Student: What is the target?

Tutor: It is a Helicobacter DNA-deoxyinosine glycosylase, possibly just one domain of it, and the binder is a nanobody. All the structures and outcomes we discuss are computational predictions, not measurements.

Student: Here is the target sequence: MLLHPFAPSTIDRDSKVLILGSFPSVASREMGFYYAHPQNRFWKVLGALFDDEAIYLKSTKPSEEQYRQHITAQKAFLQSHSIVLWDIVQACEIQGSSDSSLKNIAFNDIFALLHISKICAIFLNGTKATTLFQQYCKNLAFPLKIQACLHYKILTPTQSLALKFTREIRIFSLPSTSPANAKYSLDSLIDSWCILLDFCG

And here is the starting nanobody: QVKLQESGGGLVQPGGSLRLSCASSVPVSSLNFVGWYRQAPGKQRELVAGIFSTGGTIYADSVKGRFTISRDDAKNTVFLQMNSLTTEDTAVYYCNALIDYTPLYEDYWGQGTQVTVSS

Predicted structure:
């Protein structure tokens, strides 16, 4: 049984956006921050969207000092743009970094995080994250159907979710930034993820 | 009905430490989230640190590395260890707990405990 090794990234009263993956990769768990695998395109996508070259690795074999410098820049980036990173899975059994090997899943309390914050948009990084989020909601007697990849469900405060939140929560399913998602080039990921700019400062 | 009682505040010099306690009238393991918030004079109340029922923690950037939240289920108490205090940490500190009475979260608040950091 592996536990999620770290908290949501920085949260404050001005946080607007939550980005959720399923569970951190081996590289992310070893480096202590989100999406640390050199081949994961997450930081390259965000770097392109926000014109920030400091947040992504340019080397396929980065030194530990290069990782630390990028993590520092990534944390500053998230705070400046009101973005929170977390994952849906709190505890699971997993082999390596394969999302398909996830078993015996316990969920992080996403709705409690939404309740204590002003987050108004959720971006699900990939199909597995989307499926897991739907299962999480179903377990709380609030089933949602969210179509993956460029499809999304807008939750309004007039639904049963409004009983837990006093604001609209918009939810988007986006194509995975993982290198395992061979269907998407870096450029097509950037195009798919550009909707993020509508919610970030 | 959940009742929360804070303790451990007081006067401390810069660089000093304090440990705040939030005692709960119900098992802390049954609370979905317990948070420490603070409010300085003329400021809005802000989240300082929190702990989820699953054991995950969150911290405000201004306290990360200096403050530690922990939970003792046997004592029904959540602690906030505050190290390396500065005058900017001066505030009334409040304990908050969430409990899910489906479909609603209910918030419970303590009375607050004053922390003053001054030379």
């Amino acid at each position: 049984m592996l536990l999620h090794p770290f908290a949501p990234s920085t949260i404050d009263r001005d946080s607007k956006v939550l980005i959720l993956g399923s569970f951190p990769s081996v590289a992310s768990r070893e480096m202590g921050f989100y999406y640390a695998h050199p081949q994961n395109r997450f930081w390259k996508v965000l770097g392109a969207l926000f014109d920030d070259e400091a947040i992504y690795l340019k080397s396929t074999k980065p030194s530990e000092e290069q990782y630390r410098q990028h993590i520092t820049a990534q944390k500053a980036f998230l705070q400046s743009h009101s973005i929170v990173l977390w994952d849906i899975v709190q505890a699971c059994e997993i082999q390596g970094s394969s999302d398909s090997s996830l078993k015996n899943i316990a969920f992080n309390d996403i709705f409690a995080l939404l309740h204590i914050s002003k987050i108004c948009a959720i971006f699900l990084n990939g199909t597995k994250a989307t499926t897991l989020f739907q299962q999480y909601c179903k377990n709380l007697a609030f089933p949602l159907k969210i179509q993956a990849c460029l499809h999304y469900k807008i939750l309004t405060p007039t639904q049963s979710l409004a009983l837990k939140f006093t604001r609209e929560i918009r939810i988007f399913s986006l194509p995975s930034t993982s290198p395992a998602n061979a269907k998407y080039s870096l450029d097509s990921l950037i195009d798919s993820w550009c909707i993020l700019l509508d919610f970030c400062g | 009905q959940v009742k929360l009682q804070e303790s451990g505040g007081g006067l401390v010099q810069p660089g000093g430490s304090l440990r705040l306690s939030c005692a709960s009238s119900v098992p802390v393991s049954s609370l979905n989230f317990v948070g420490w918030y603070r409010q300085a004079p003329g400021k809005q109340r802000e989240l300082v640190a929190g702990i989820f029922s699953t054991g995950g923690t969150i911290y405000a950037d201004s306290v990360k590395g200096r403050f530690t939240i922990s939970r003792d289920d046997a004592k029904n108490t959540v602690f906030l260890q505050m190290n390396s205090l500065t005058t900017e940490d001066t505030a009334v500190y409040y304990c908050n707990a969430l409990i899910d009475y489906t479909p609603l979260y209910e918030d419970y608040w303590g009375q607050g405990t004053q922390v003053t950091v001054s030379s």

Where do they meet?

Tutor: Numbering each chain sequentially, without an antibody scheme, the site centres on the target's helical residues A112, L113, H115 and I116, along with W86 on a strand and loop residues such as P8, Q90 and D109. The nanobody brings all three CDR loops and some framework. This design is our first baseline.

Student: Would swapping the baseline for the F33L/T57H variant improve our hit?

Tutor: No, it is a large predicted setback. In the baseline, F33 in CDR1 rests against the target's I116, while T57 in CDR2 only grazes the target's A7 and P8. The variant has no reliable placement, so its contacts are unknown. Leucine may cover I116 less well than a ring does, but the histidine could also be responsible.

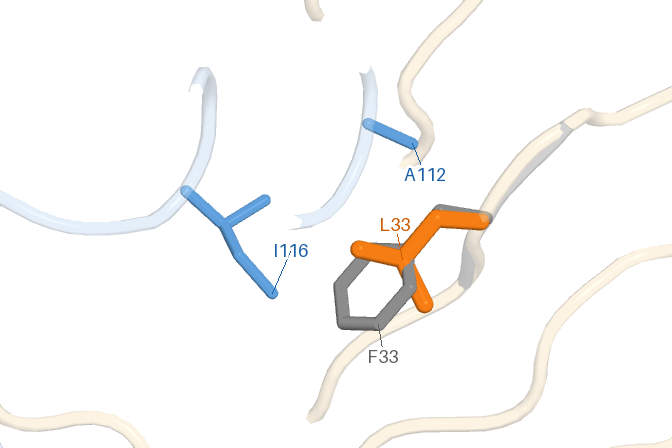
F33L, overlaid on the baseline pose near the target's A112 and I116, with the old side chain gray, the new one orange and target residues blue. Here and below, any dashes link polar atoms that lie close in one sampled model; some don't hold up in repeat predictions, and the text doesn't count them.

Student: What happens to binding with N32R/F52W?

Tutor: It is predicted to fall sharply. N32 in CDR1 hydrogen-bonds to the target's D109, and F52 in CDR2 lies on a hydrophobic patch formed by the target's W86, A112 and L113. Both replacements are bulkier and might crowd the interface, but no dependable pose emerges to show it.

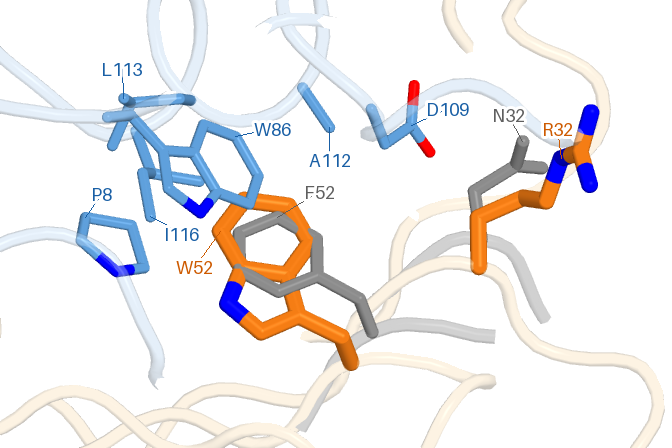
N32R and F52W with the target's P8, W86, D109, A112, L113 and I116.

Student: F52W/D107Y: keep or toss?

Tutor: Toss; modelled binding is far worse, and the placement is uncertain. Besides enlarging F52, this replaces the CDR3 aspartate that hydrogen-bonds to the target's H115. Both tryptophan variants fare badly, which suggests limited room at 52, though neither tests that edit alone.

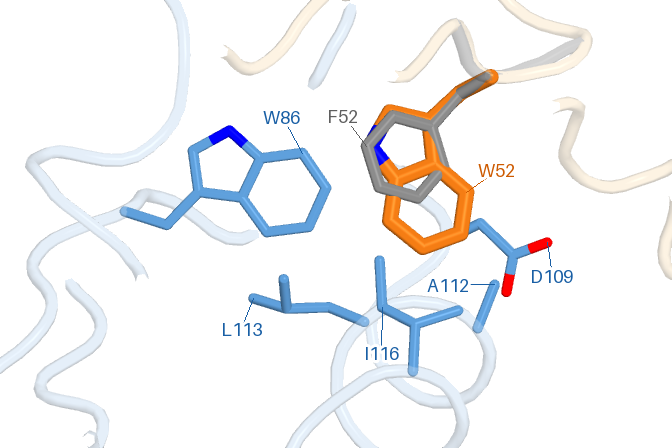
F52W, overlaid on the baseline pose, with the target's W86, D109, A112, L113 and I116.

Student: Does G56S/D107E make this a better binder?

Tutor: Yes, the predictions say it does, and it becomes the baseline. G56 in CDR2 has no stable partner, whereas serine brushes the target's W86 and N108. E107 preserves the hydrogen bond to the target's H115. Glutamate offers the same carboxylate with a longer reach, which may suit that histidine, but the gain could come from either edit.

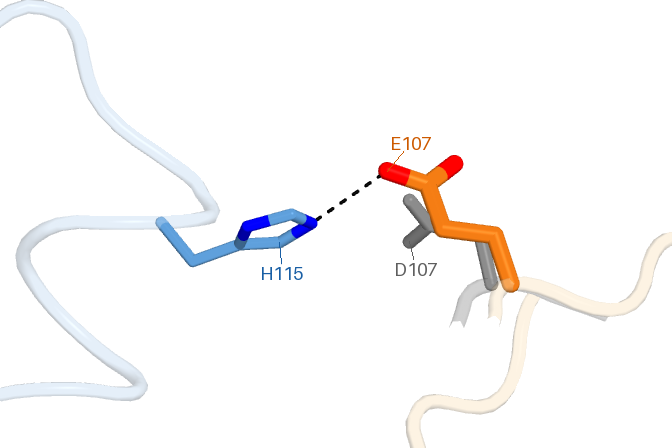
D107E beside the target's H115.

Student: Would you expect T54G/T102R to loosen the hold?

Tutor: No, the computed hold tightens, so both edits carry forward. In CDR3, T102 makes no lasting contact, while arginine hydrogen-bonds to the backbone of the target's N139 and lies against L140. Its long side chain suits a spot offering both a polar backbone and a greasy surface. In CDR2, glycine gives up most of T54's contact with the target's Q90, and framework D61 lets go of the target's T10. The arginine's reach plausibly outweighs those losses, although glycine's flexibility may also help.

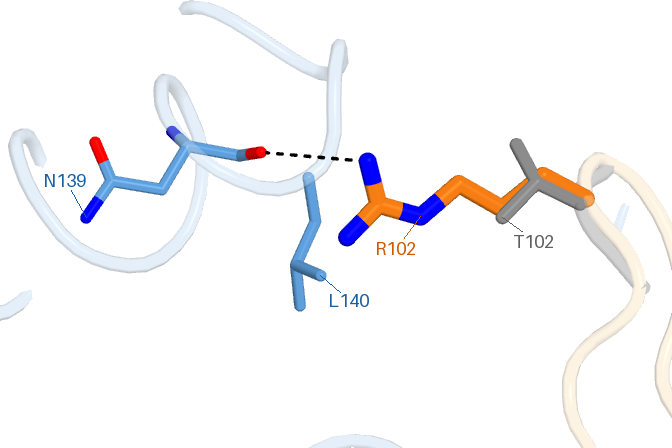
T102R with the target's N139 and L140.

Student: Does P103G/Y105L weaken or strengthen the grip?

Tutor: It weakens the predicted grip greatly, leaving no trustworthy pose. Both positions are in CDR3. The backbone of P103 hydrogen-bonds to the target's K164. Y105 lies against the target's F111, H115, K164 and F165 and hydrogen-bonds to the backbone of A112. Leucine has neither ring nor hydroxyl, and glycine frees a backbone that proline restrains, so either could matter.

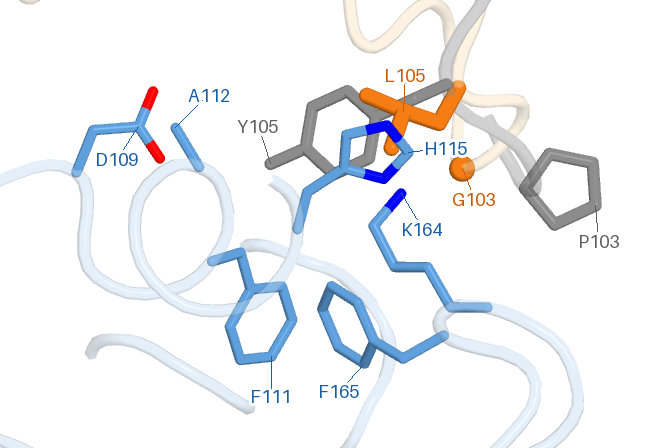
P103G and Y105L, overlaid on the baseline pose, with the target's D109, F111, A112, H115, K164 and F165.

Student: Would trading the baseline for F52V/Y105F be an improvement?

Tutor: No, the models make it a major setback and cannot place it with confidence. F52 now spans the target's W86, A112, L113 and I116, and valine is probably too short to cover that patch. Phenylalanine at 105 keeps the ring but lacks the hydroxyl for bonding to the target's backbone. The two effects cannot be separated here.

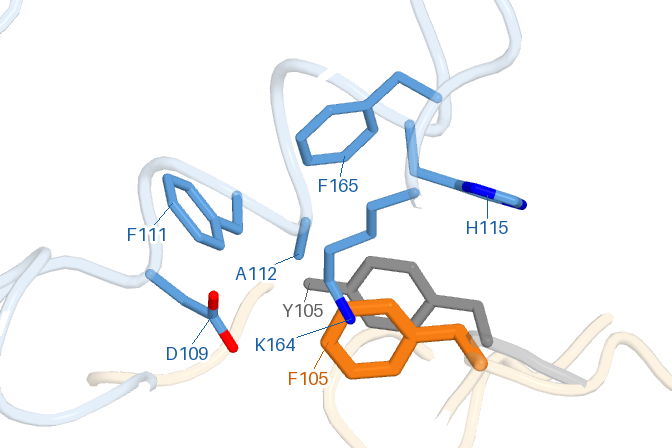
Y105F, overlaid on the baseline pose, with the target's D109, F111, A112, H115, K164 and F165.

Student: What becomes of binding with S53E/I58S?

Tutor: It likely drops a long way. In CDR2, S53 sits at the edge of the target's D109, and I58 nestles against the target's P8 and I11. Glutamate would bring negative charge close to an aspartate, and serine would remove hydrophobic cover. Both explanations are inferences, since the variant has no convincing pose.

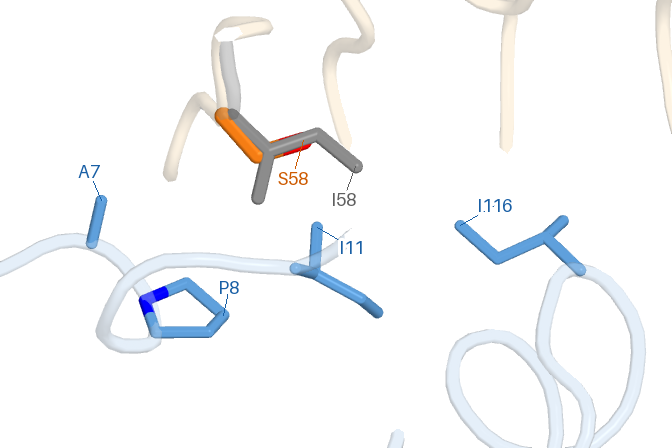
I58S, overlaid on the baseline pose, with the target's A7, P8, I11 and I116.

Student: Y101R/Y105L: keep or toss?

Tutor: Keep; predicted binding improves, and this is the new baseline. Position 101 in CDR3 has no stable target contact as either residue. Of the tyrosine's partners on the target, L105 retains only H115. Elsewhere, the binder's N32 and F52 settle against the target's D109, and F52 also reaches P8. The contacts at the edited positions do not explain the gain, though the binder may seat a little differently. Y105 is evidently dispensable here, which casts suspicion on P103G in the earlier pairing.

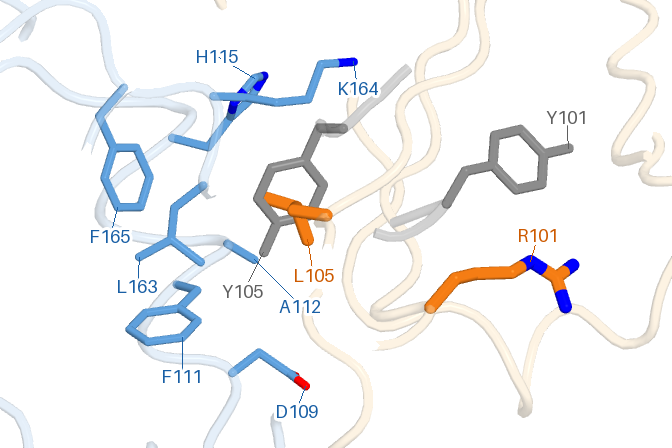
Y101R and Y105L with the target's D109, F111, A112, H115, L163, K164 and F165.

Student: Is the binder any better with D100I/L104R?

Tutor: No, it is predicted to be about the same, so the baseline stays. In CDR3, isoleucine leans on the target's L140 just as D100 does, and neither leucine nor arginine at 104 holds a target contact. These positions appear tolerant of quite different chemistry.

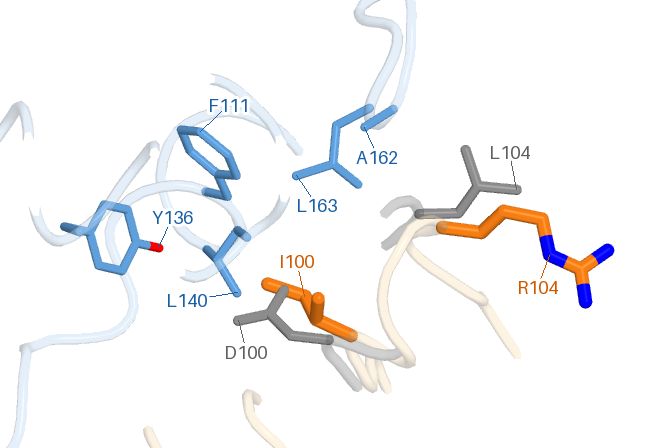
D100I and L104R with the target's F111, Y136, L140, A162 and L163.

Student: Should I expect P103G/E107S to loosen the hold?

Tutor: Yes, the modelled hold loosens greatly, and no clear pose remains. E107 both hydrogen-bonds to and rests against the target's H115, which serine may be too short to reach. P103 only skims the target's L140 and A141, so any value it has probably lies in shaping CDR3. Both P103G variants fare badly, though each carries another edit.

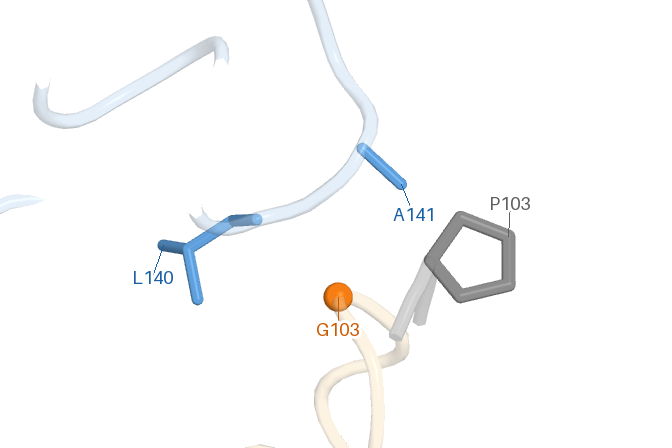
P103G, overlaid on the baseline pose, near the target's L140 and A141.

Student: Is the grip weaker or stronger with F33A/G54A?

Tutor: Much weaker, by prediction, with the placement unresolved. Alanine removes the ring that meets the target's I116. G54 lies just beside the target's Q90 and D109, where a methyl might intrude, but earlier baselines accommodate threonine there. That makes the lost ring the likelier cause.

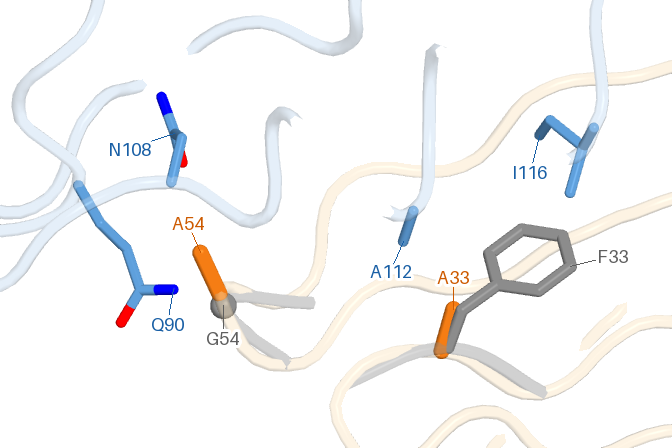
F33A and G54A, overlaid on the baseline pose, with the target's Q90, N108, A112 and I116.

Student: Would switching to N32R/T57D improve our hit?

Tutor: No, it is a predicted setback. R32 stays against the target's D109 and trades asparagine's hydrogen bond for a salt bridge, while position 57 grazes the target's A7 either way. But the binder's F52 loses touch with the target's P8 and D109, and the binder's S53 loses a hydrogen bond to the target's Q90. The larger arginine or the added aspartate may be displacing CDR2. A new salt bridge need not pay for disturbing its neighbours.

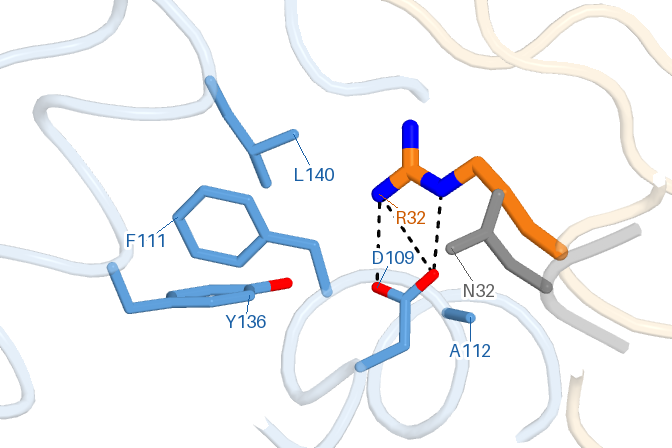
N32R with the target's D109, F111, A112, Y136 and L140.

Student: What does S56W/Y59E do to binding?

Tutor: It likely goes down. In this baseline, S56 hydrogen-bonds to the backbone of the target's F6 and touches A7. Tryptophan spreads over the target's P5, F6 and A7 but loses that bond, and E59 gives up tyrosine's faint contact with the target's I11. The binder's F52 gains the target's I116, and its R102 gains A141. However, its F52 and I58 both leave the target's P8, and its D61 loses a hydrogen bond to Q79. The bulky ring may prop CDR2 away from that loop, though Y59E could contribute.

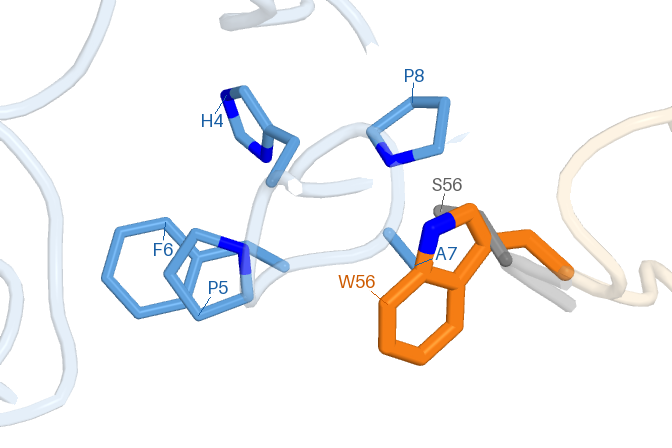
S56W beside the target's H4, P5, F6, A7 and P8.

Student: F33G/S53D: keep or toss?

Tutor: Toss; computed binding is far worse, and the nanobody adopts a different pose. G33 only skims the target's H115 and I116. S53 hydrogen-bonds to the target's Q90 and D109, reaching D109 through its backbone too, whereas D53 has no stable contact. Losing the ring and putting an acid beside D109 are both plausible causes.

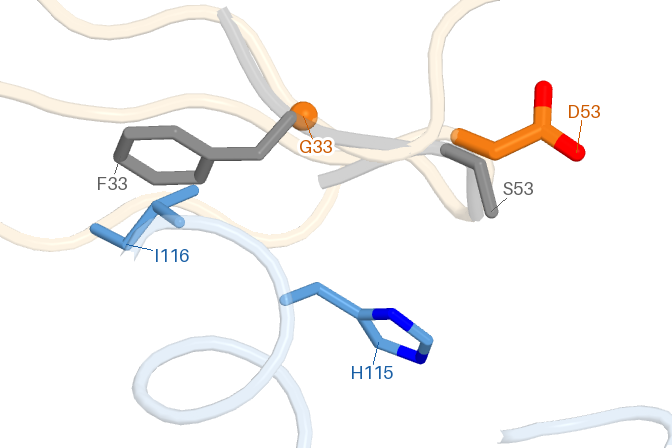
F33G and S53D, with the baseline overlaid on the variant's pose, near the target's H115 and I116.

Student: Which design comes out best overall?

Tutor: The one carrying T54G/G56S/Y101R/T102R/Y105L/D107E. It is predicted to bind far better than the start, with a confidently modelled interface.

Its sequence is: QVKLQESGGGLVQPGGSLRLSCASSVPVSSLNFVGWYRQAPGKQRELVAGIFSGGSTIYADSVKGRFTISRDDAKNTVFLQMNSLTTEDTAVYYCNALIDRRPLLEEYWGQGTQVTVSS

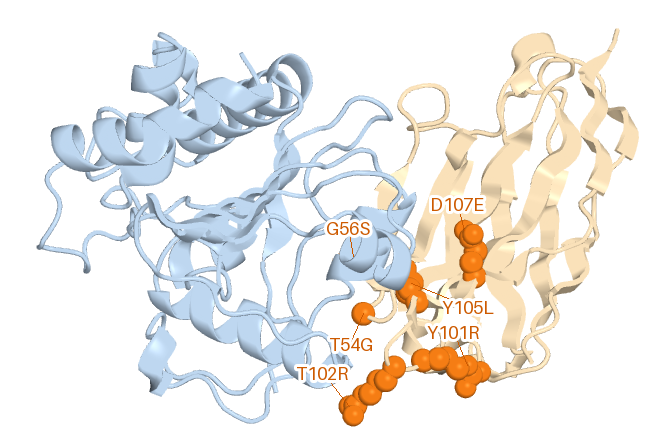
The final complex, with the target pale blue, the binder pale orange and side chains that differ from the start as orange spheres.

Student: So what does this target want from a binder?

Tutor: The predictions favor a hydrophobic centre: F52 over the target's W86, A112 and L113, F33 and framework L47 on the target's I116, and I58 on its P8 and I11. Small polar side chains suit the rim, with N32 and S53 bonding to the target's D109 and S56 to its F6 backbone. In CDR3, they favor leucines at 98 and 105 and a carboxylate at 107 around the target's H115, plus an arginine at 102 reaching its N139 and L140. Positions 100 and 104 look flexible in their requirements.

They disfavor shrinking F33, resizing F52, an acid at 53, bulk at 32 or 56, serine at 58 or 107, and glycine in place of P103. Since every edit comes paired with another, the firmest of these warnings are those that recur, especially at 33, 52, 53 and 103.